# Shaping an antibody against TBCE

The starting design is an antibody Fv for which modelling finds no reliable placement on its target, the tubulin-folding protein TBCE. Every structure and binding verdict here comes from computation, with no experiment behind it.

Target: GSSGSSGQLLTLKIKCSNQPERQILEKQLPDSMTVQKVKGLLSRLLKVPVSELLLSYESSKMPGREIELENDLQPLQFYSVENGDCLLVRWSGPSSG

Starting design: VH: QVQLTESGPGLVAPSQSLSITCTVSGFSLSKYLMHWVRQPPGKGLEWLVVIWLRGYKDYNSALKSRLSISKDNSKSQVFLKMNSLQTDDTAMYYCARSTSMKYWGQGTTLTVSS VL: DIELTQSPATLSVTPGDSVSLSCRASQSVRSNLHWYQQKSHESPRLLIKYASFLMSGIPSRFSGSGSGTDFTLSINSVETEDFGMYFCQQSGSKVFTFGGGTKLEIK

This is the structural model for those sequences.
């Protein structure tokens, strides 16, 4: 990827963690977009409250390995999300572990 | 609050197997990836294994044939097994949470000695 | 596996000096590089994640930079509490690795 400057556009696949074989959609998102804003978009599309969404990404080089996006206030570039990676969404599951 | 606690046998003889447990609290194991990391006395950190959210497992290539990891989400426990122990497996063994490892246990010492 | 080479192995400094610690990866890890401090008989402490993000509670004299294969941890005006071991760790592949460490010691 290029520098960390704002506005570089990433083409990202979006999938559910529990059905990673199925792509929900594909979006072009700026790498400056925060995890919080991405969750807002997905909340509307999936009809799930933002507070229940957990987000990860999967590098195209490491299929099946989900890397957590733990800080909602950080942009995608903070996590080194790159063009062609997958965003994986999961819900706040049962409270038991 | 997030807590991780390792427990294990302390002392084992060469050629035996190690079984150690990481017990966690303050979070669900179904939502975070977990690691085992060891540190021989006076030496650096050596990453051993990760168990990913979907249950995939990846291992230190040099040790893969001797290692296994599993977890029990309902008991909040992660397990490490290592076969064919030798004296150079003597180390502090840690569990740690997430990709950037903010949360670590205090470690449990394994000594491999006759 | 991606090899992380830390240099120098040992830095001997006087409190007040500014230092830079190097971590070089055998192949690109993008920004998936994290820095830890470890004092004697303690678990490692995460200082910086993703090359440059300073963790809450870590003094601002610590900073990180780099991407790809070359990474630097900088400490401006070293304090006595900073002496200890420093490790880098990569998460750019499915197999994680740590560097061999740099010991920061009093001159």
């Amino acid at each position: 990827g290029s520098s960390g400057s704002s506005g570089q556009l990433l083409t990202l696949k979006i999938k559910c963690s529990n059905q990673p074989e199925r792509q929900i959609l594909e979006k072009q998102l700026p790498d400056s977009m925060t995890v919080q804003k991405v969750k807002g978009l997905l909340s509307r599309l999936l009809k799930v409250p933002v507070s229940e969404l957990l987000l990860s990404y999967e590098s195209s080089k490491m299929p099946g390995r989900e890397i957590e996006l733990e800080n909602d206030l950080q942009p995608l570039q903070f996590y080194s999300v790159e063009n062609g990676d997958c965003l994986l969404v999961r819900w706040s599951g049962p409270s038991s572990g | 609050q997030v807590q991780l606690t390792e427990s294990g046998p302390g002392l084992v003889a060469p050629s035996q197997s190690l079984s150690i447990t990481c017990t966690v609290s303050g979070f669900s194991l179904s939502k975070y990836l977990m690691h085992w990391v060891r540190q021989p006395p006076g030496k650096g950190l050596e990453w051993l294994v990760v168990i990913w959210l979907r249950g995939y497992k990846d291992y230190n290539s040099a040790l893969k044939s001797r290692l296994s990891i599993s977890k029990d989400n309902s008991k909040s426990q992660v397990f490490l097994k290592m076969n064919s122990l030798q004296t150079d497996d003597t180390a502090m063994y840690y569990c740690a949470r997430s990709t950037s490892m903010k949360y670590w246990g205090q470690g449990t010492t394994l000594t491999v000695s006759s | 596996d991606i090899e992380l080479t830390q240099s120098p192995a040992t830095l001997s400094v006087t409190p007040g000096d500014s230092v830079s610690l190097s971590c070089r990866a055998s192949q690109s890890v993008r920004s998936n590089l994290h820095w830890y401090q470890q004092k004697s008989h303690e678990s490692p402490r995460l200082l910086i994640k993703y090359a440059s993000f300073l963790m809450s509670g870590i003094p601002s004299r610590f900073s990180g930079s780099g991407s790809g294969t070359d990474f630097t941890l900088s400490i401006n005006s070293v304090e006595t509490e900073d002496f200890g071991m420093y490790f880098c760790q990569q998460s750019g592949s499915k197999v994680f690795t740590f560097g061999g460490g740099t010991k920061l010691e009093i001159k």

H: and L: mark the antibody's heavy and light chains, and unprefixed residues belong to TBCE. Numbering runs sequentially along each chain.

## 1. H:K31Y/H:Y32F

Without a settled pose, these CDR-H1 residues have no contacts to assign. What happens if lysine becomes tyrosine and its neighbour loses a hydroxyl?

Prediction: The pair comes out ahead and is carried forward. H:Y31 lies against R90 and S92, hydrogen-bonds to the W91 backbone, and bonds to R90 through its own backbone. H:F32 only grazes L54 and E68. A ring may suit the surroundings of R90 better than a positive charge, though neither substitution can be credited alone.

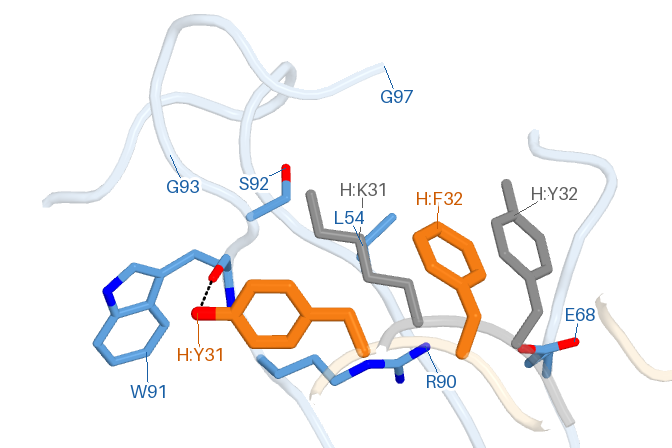
H:K31Y/H:Y32F near L54, E68 and R90, with old side chains gray, new ones orange and target residues blue. Each close-up shows one of several predicted models, with close polar atoms joined by dashes; the discussion ignores those that don't recur across predictions.

## 2. H:D58L/L:S93N

H:D58 in CDR-H2 forms a salt bridge with R65, while L:S93 in CDR-L3 brushes M62. How do leucine and asparagine compare?

Prediction: This design is predicted to bind far worse, has no dependable pose and is set aside. Losing the salt bridge is a plausible cause, but the light-chain substitution may contribute.

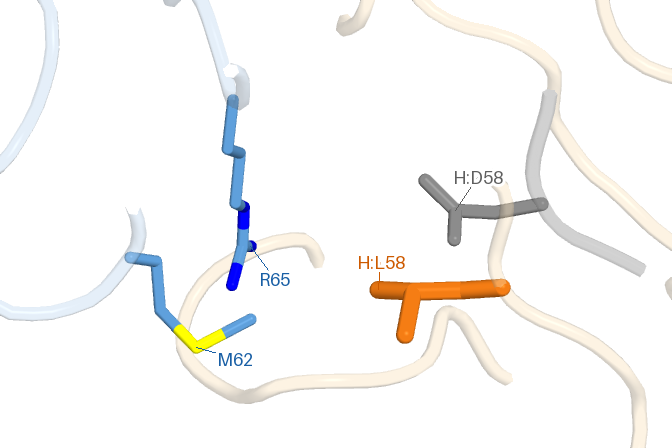
H:D58L beside M62 and R65.

## 3. H:F32K

H:F32 makes only glancing contact with L54 and E68. What does lysine do here?

Prediction: Lysine comes out far behind, with no reliable placement, so phenylalanine stays. Such light contacts do not explain the loss; perhaps the ring supports the shape of CDR-H1.

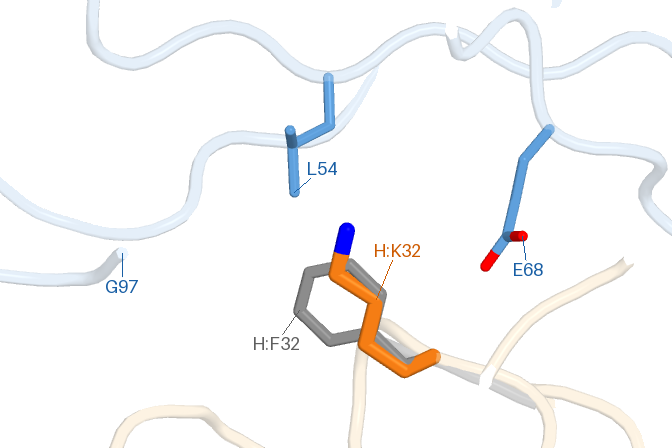
H:F32K laid onto the earlier design's pose, near L54 and E68.

## 4. H:L53N

H:L53 in CDR-H2 rests against R90. What follows when a polar amide replaces this hydrophobic side chain?

Prediction: The design is predicted to bind far more tightly and becomes the best design so far. H:N53 contacts E66 and hydrogen-bonds to it, while H:R54 gains contact with P20. A hydrogen-bond donor probably suits this acidic spot better than leucine.

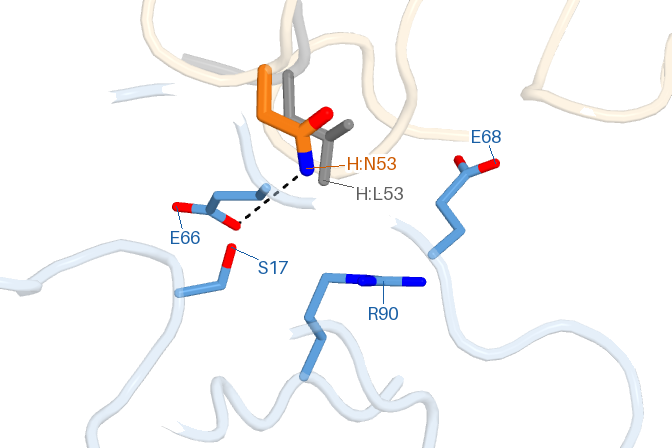
H:L53N among S17, E66, E68 and R90.

## 5. L:Y50E

L:Y50 in CDR-L2 hydrogen-bonds to E70 and sits against E70, F78 and Y79. How does glutamate fare in its place?

Prediction: Glutamate is predicted to bind better and is kept. It hydrogen-bonds to N71 and Y79 while still touching F78 and Y79, and the framework residue L:K49 gains contact with N71. The new bonds seem to outweigh the repulsion from nearby E70.

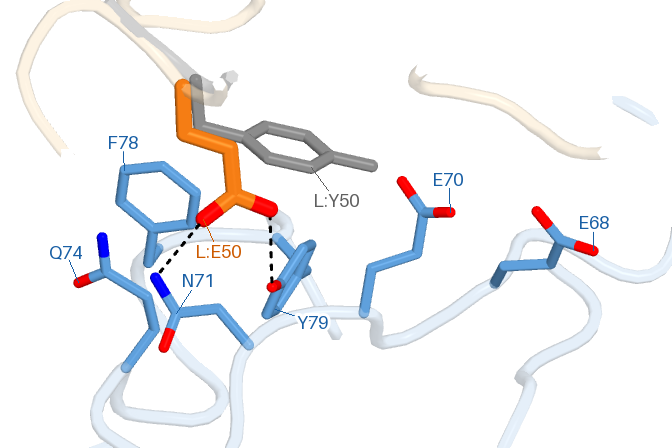
L:Y50E with E70, N71, F78 and Y79.

## 6. L:E50F

L:E50 bonds to N71 and Y79 but lies near the like charge of E70. What if it becomes an uncharged phenylalanine?

Prediction: Binding is predicted to be much weaker, and glutamate remains. The ring meets E70, F78 and Y79 without hydrogen bonding. Elsewhere, H:L33 loses contact with E68, H:T99 loses a bond to E68, and L:R30 loses its bond to the F78 backbone. Packing alone appears insufficient at this position.

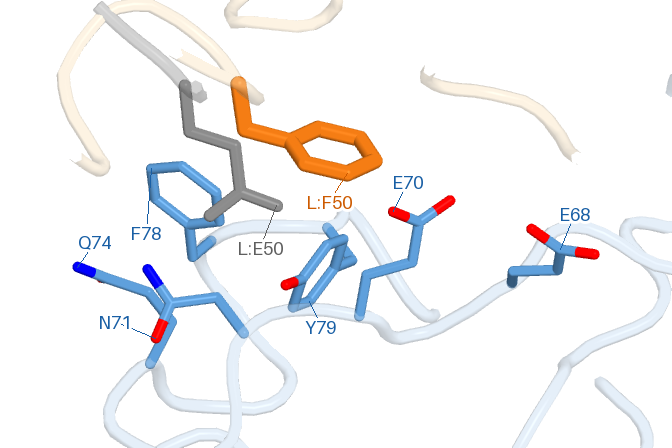
L:E50F facing E70, N71, F78 and Y79.

## 7. H:Y31F

In the best design so far, H:Y31 touches S17, N18 and R90, hydrogen-bonding to N18 and, through its backbone, to R90. Does its hydroxyl matter?

Prediction: The two designs come out about level, and tyrosine is retained. H:F31 keeps the backbone bond and settles against L54, R90, W91 and S92, while H:N53 loses its bond to E66. The altered packing may offset the lost hydrogen bonds.

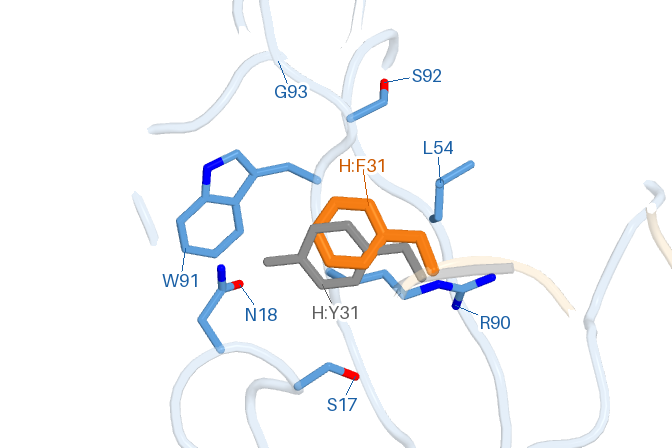
H:Y31F amid N18, L54, R90, W91 and S92.

## 8. H:K57R

H:K57 in CDR-H2 just reaches R65. What does exchanging one positive side chain for another do?

Prediction: Predicted binding is essentially unchanged, so lysine stays. Arginine also only skims R65, suggesting a peripheral position. N18 loses its contacts with H:Y31 but gains a bond to the H:S30 backbone and contact with H:R54.

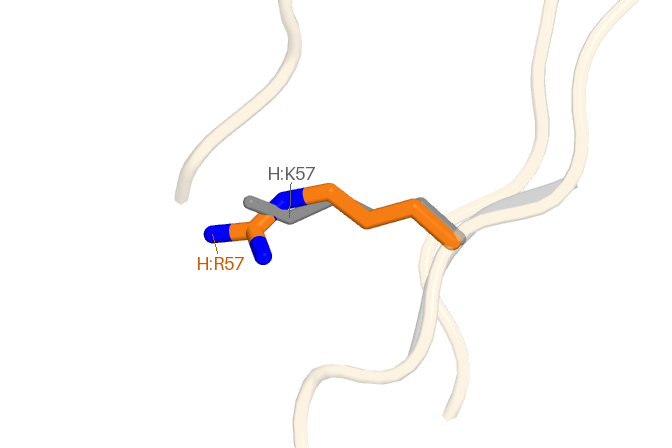
H:K57R, with no target residue close enough to draw.

## 9. H:Y31R

The H:Y31 ring lies against S17, N18 and R90. How does arginine, with its flat, charged tip, compare?

Prediction: Arginine falls far behind in the prediction, yields no trustworthy pose and is dropped. Repulsion from R90 and loss of the ring are likely reasons, consistent with phenylalanine being tolerated and the lysine-bearing start lacking a settled pose.

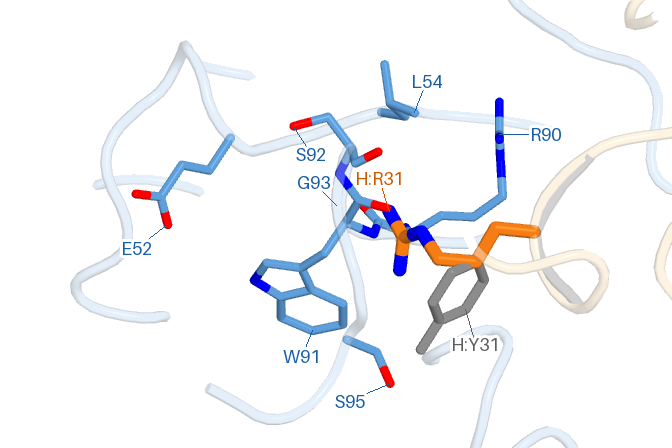
H:Y31R laid onto the earlier design's pose, near L54, R90 and W91.

## 10. H:D58T

H:D58 pairs with R65. What happens with threonine, which is small and polar but neutral?

Prediction: The design is predicted to bind far more weakly and cannot be placed reliably, so aspartate is kept. With only one residue changed, this points more directly to a need for negative charge opposite R65.

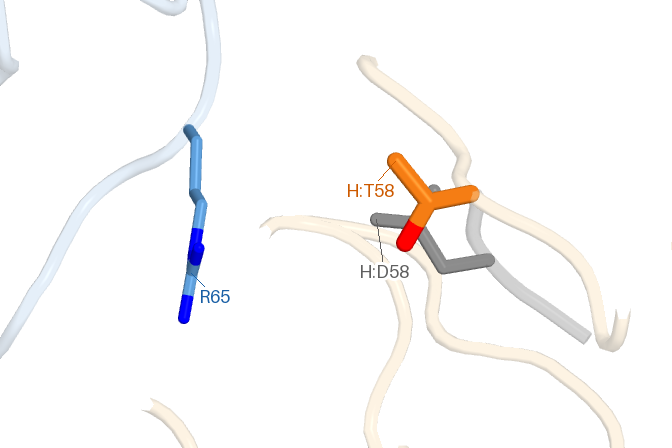
H:D58T next to R65.

## 11. H:D58Y/H:S100I

H:D58 holds R65, and H:S100 in CDR-H3 hydrogen-bonds to E70 through both side chain and backbone. What do bulkier residues bring?

Prediction: The pair comes out far behind, without a credible pose, and is discarded. Both substitutions remove a side-chain partner for a charged target residue, so either or both could be responsible.

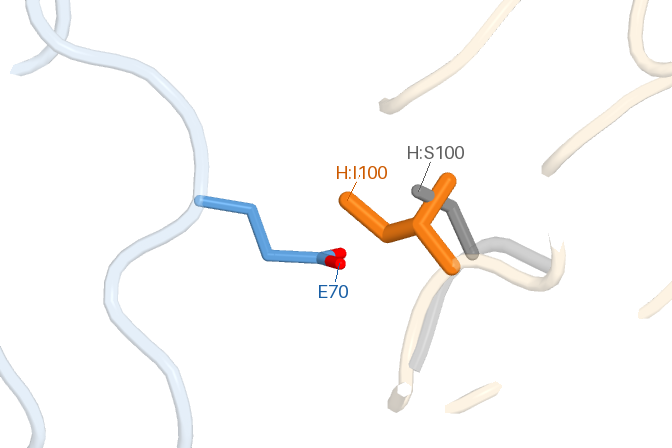
H:S100I laid onto the earlier design's pose, beside E70.

## 12. H:Y31L/H:T99Y

H:Y31 contacts S17, N18 and R90, while H:T99 in CDR-H3 bonds to E68 through side chain and backbone. What if the first loses a ring and the second gains one?

Prediction: This combination is predicted to bind worse and is not adopted. H:L31 keeps only the contacts with R90. H:Y99 leans on I67 and E68, retaining the backbone bond but not the side-chain bond. H:L33 also parts from E68, and L:K94 from M62. Lost hydrogen bonds and packing may explain the decline, but the substitutions' shares cannot be separated.

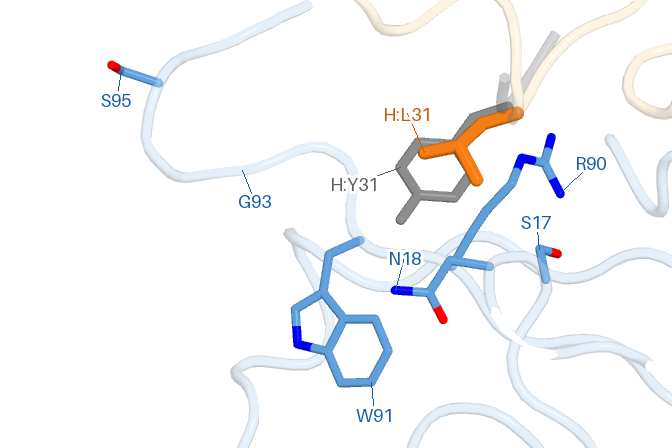
H:Y31L near S17, N18 and R90.

## 13. L:E50L

L:E50 touches F78 and Y79 and bonds to N71 and Y79. How does leucine, similar in size but nonpolar, perform?

Prediction: Leucine comes out far behind, leaving glutamate in place. It still touches both rings but makes no hydrogen bonds. L:K49 shifts its packing from N71 to E70, and L:R30 loses its bond to the F78 backbone. As with phenylalanine, the likely deficit is a polar tip, which both glutamate and tyrosine have.

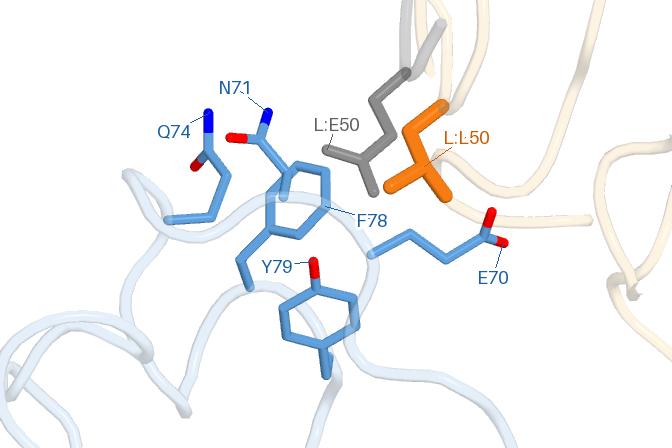
L:E50L alongside E70, N71, F78 and Y79.

## 14. H:F32Y/H:L33Q

In CDR-H1, H:F32 now rests on L54 and H:L33 on E68. What comes of making both more polar?

Prediction: The design is predicted to bind much worse, and neither substitution is kept. H:Y32 only brushes L54, E68 and R90, and H:Q33 scarcely reaches E66 and E68. Also lost are the H:W52 contact with E66, the H:S100 backbone bond to E70 and the L:R30 bond to the F78 backbone. L:K49 gains a salt bridge with E70 and L:R30 a contact with S80, apparently too little to offset the looser heavy-chain fit.

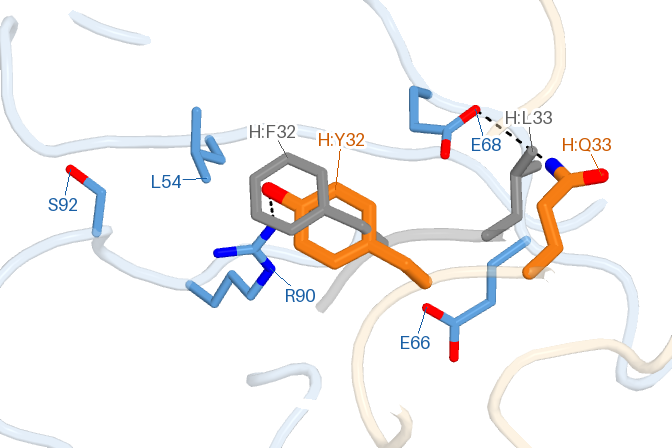
H:F32Y/H:L33Q with L54, E66, E68 and R90.

## 15. H:R54N/L:E50Y

H:R54 in CDR-H2 forms a salt bridge with E58 and touches G64 and E66, while L:E50 bonds to N71 and Y79. What if both become neutral?

Prediction: The pair lands far behind in the prediction, with no well-defined pose, and is set aside. Tyrosine already trailed glutamate in design 5, and losing the bridge to E58 may add to that cost.

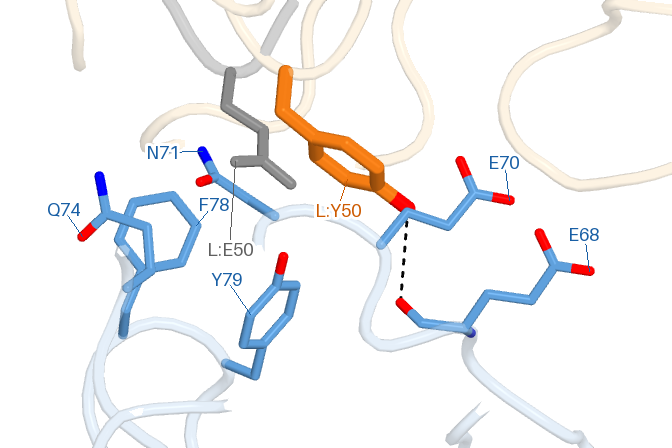
L:E50Y near E70, N71, F78 and Y79.

## 16. H:D58W

H:D58 meets R65 charge to charge, but aromatic rings can also stack against arginine. How does tryptophan fare?

Prediction: It is predicted to bind far more weakly, with no reliable placement, and aspartate stays. Every design that replaces this aspartate loses its pose, whether the replacement is small or large, which suggests that charge matters more than size.

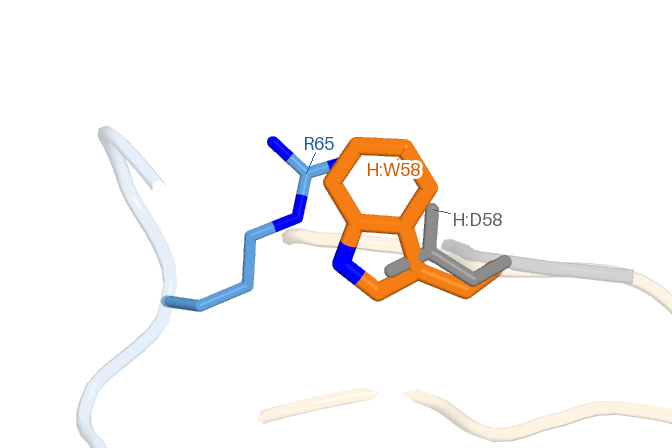
H:D58W laid onto the earlier design's pose, beside R65.

## What TBCE wants from a binder

The best design overall is design 5, carrying H:K31Y/H:Y32F/H:L53N/L:Y50E. It is predicted to bind far better than the start, and its interface is modelled with confidence.

Final design: VH: QVQLTESGPGLVAPSQSLSITCTVSGFSLSYFLMHWVRQPPGKGLEWLVVIWNRGYKDYNSALKSRLSISKDNSKSQVFLKMNSLQTDDTAMYYCARSTSMKYWGQGTTLTVSS VL: DIELTQSPATLSVTPGDSVSLSCRASQSVRSNLHWYQQKSHESPRLLIKEASFLMSGIPSRFSGSGSGTDFTLSINSVETEDFGMYFCQQSGSKVFTFGGGTKLEIK

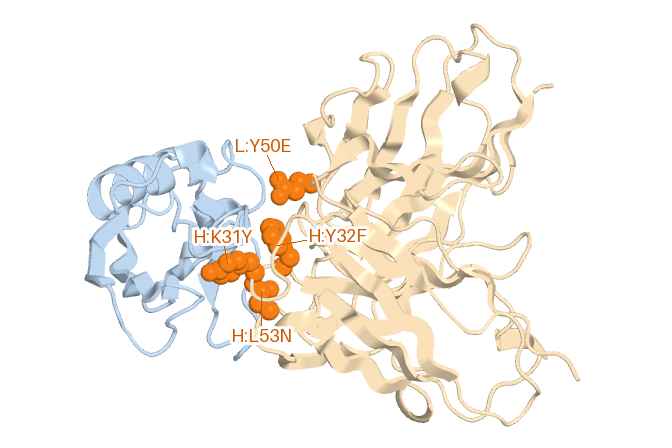
The whole final complex, with the target pale blue, the binder pale orange and side chains that differ from the start as orange spheres.

The predictions favor polar and charged partners along the target loop that includes R65, E66, E68 and E70. The clearest cases are an acidic H:D58 opposite R65 and a hydrogen-bonding H:N53 at E66. H:R54 pairs with E58, and the small hydroxyl residues H:S98, H:T99 and H:S100 engage E68 and E70, although none of these is tested alone.

They also favor an aromatic ring at H:31 beside R90, either tyrosine or phenylalanine, and keeping the hydrophobic H:F32 and H:L33. At L:50 they prefer a side chain that hydrogen-bonds as well as packs, with glutamate the best tried despite nearby E70. H:W52, H:Y56 and L:F53 supply further modelled packing, while H:57 accepts lysine or arginine.

The predictions argue against removing the charge at H:58, putting a positive charge at H:31 or H:32, or placing a purely hydrophobic side chain at H:53 or L:50.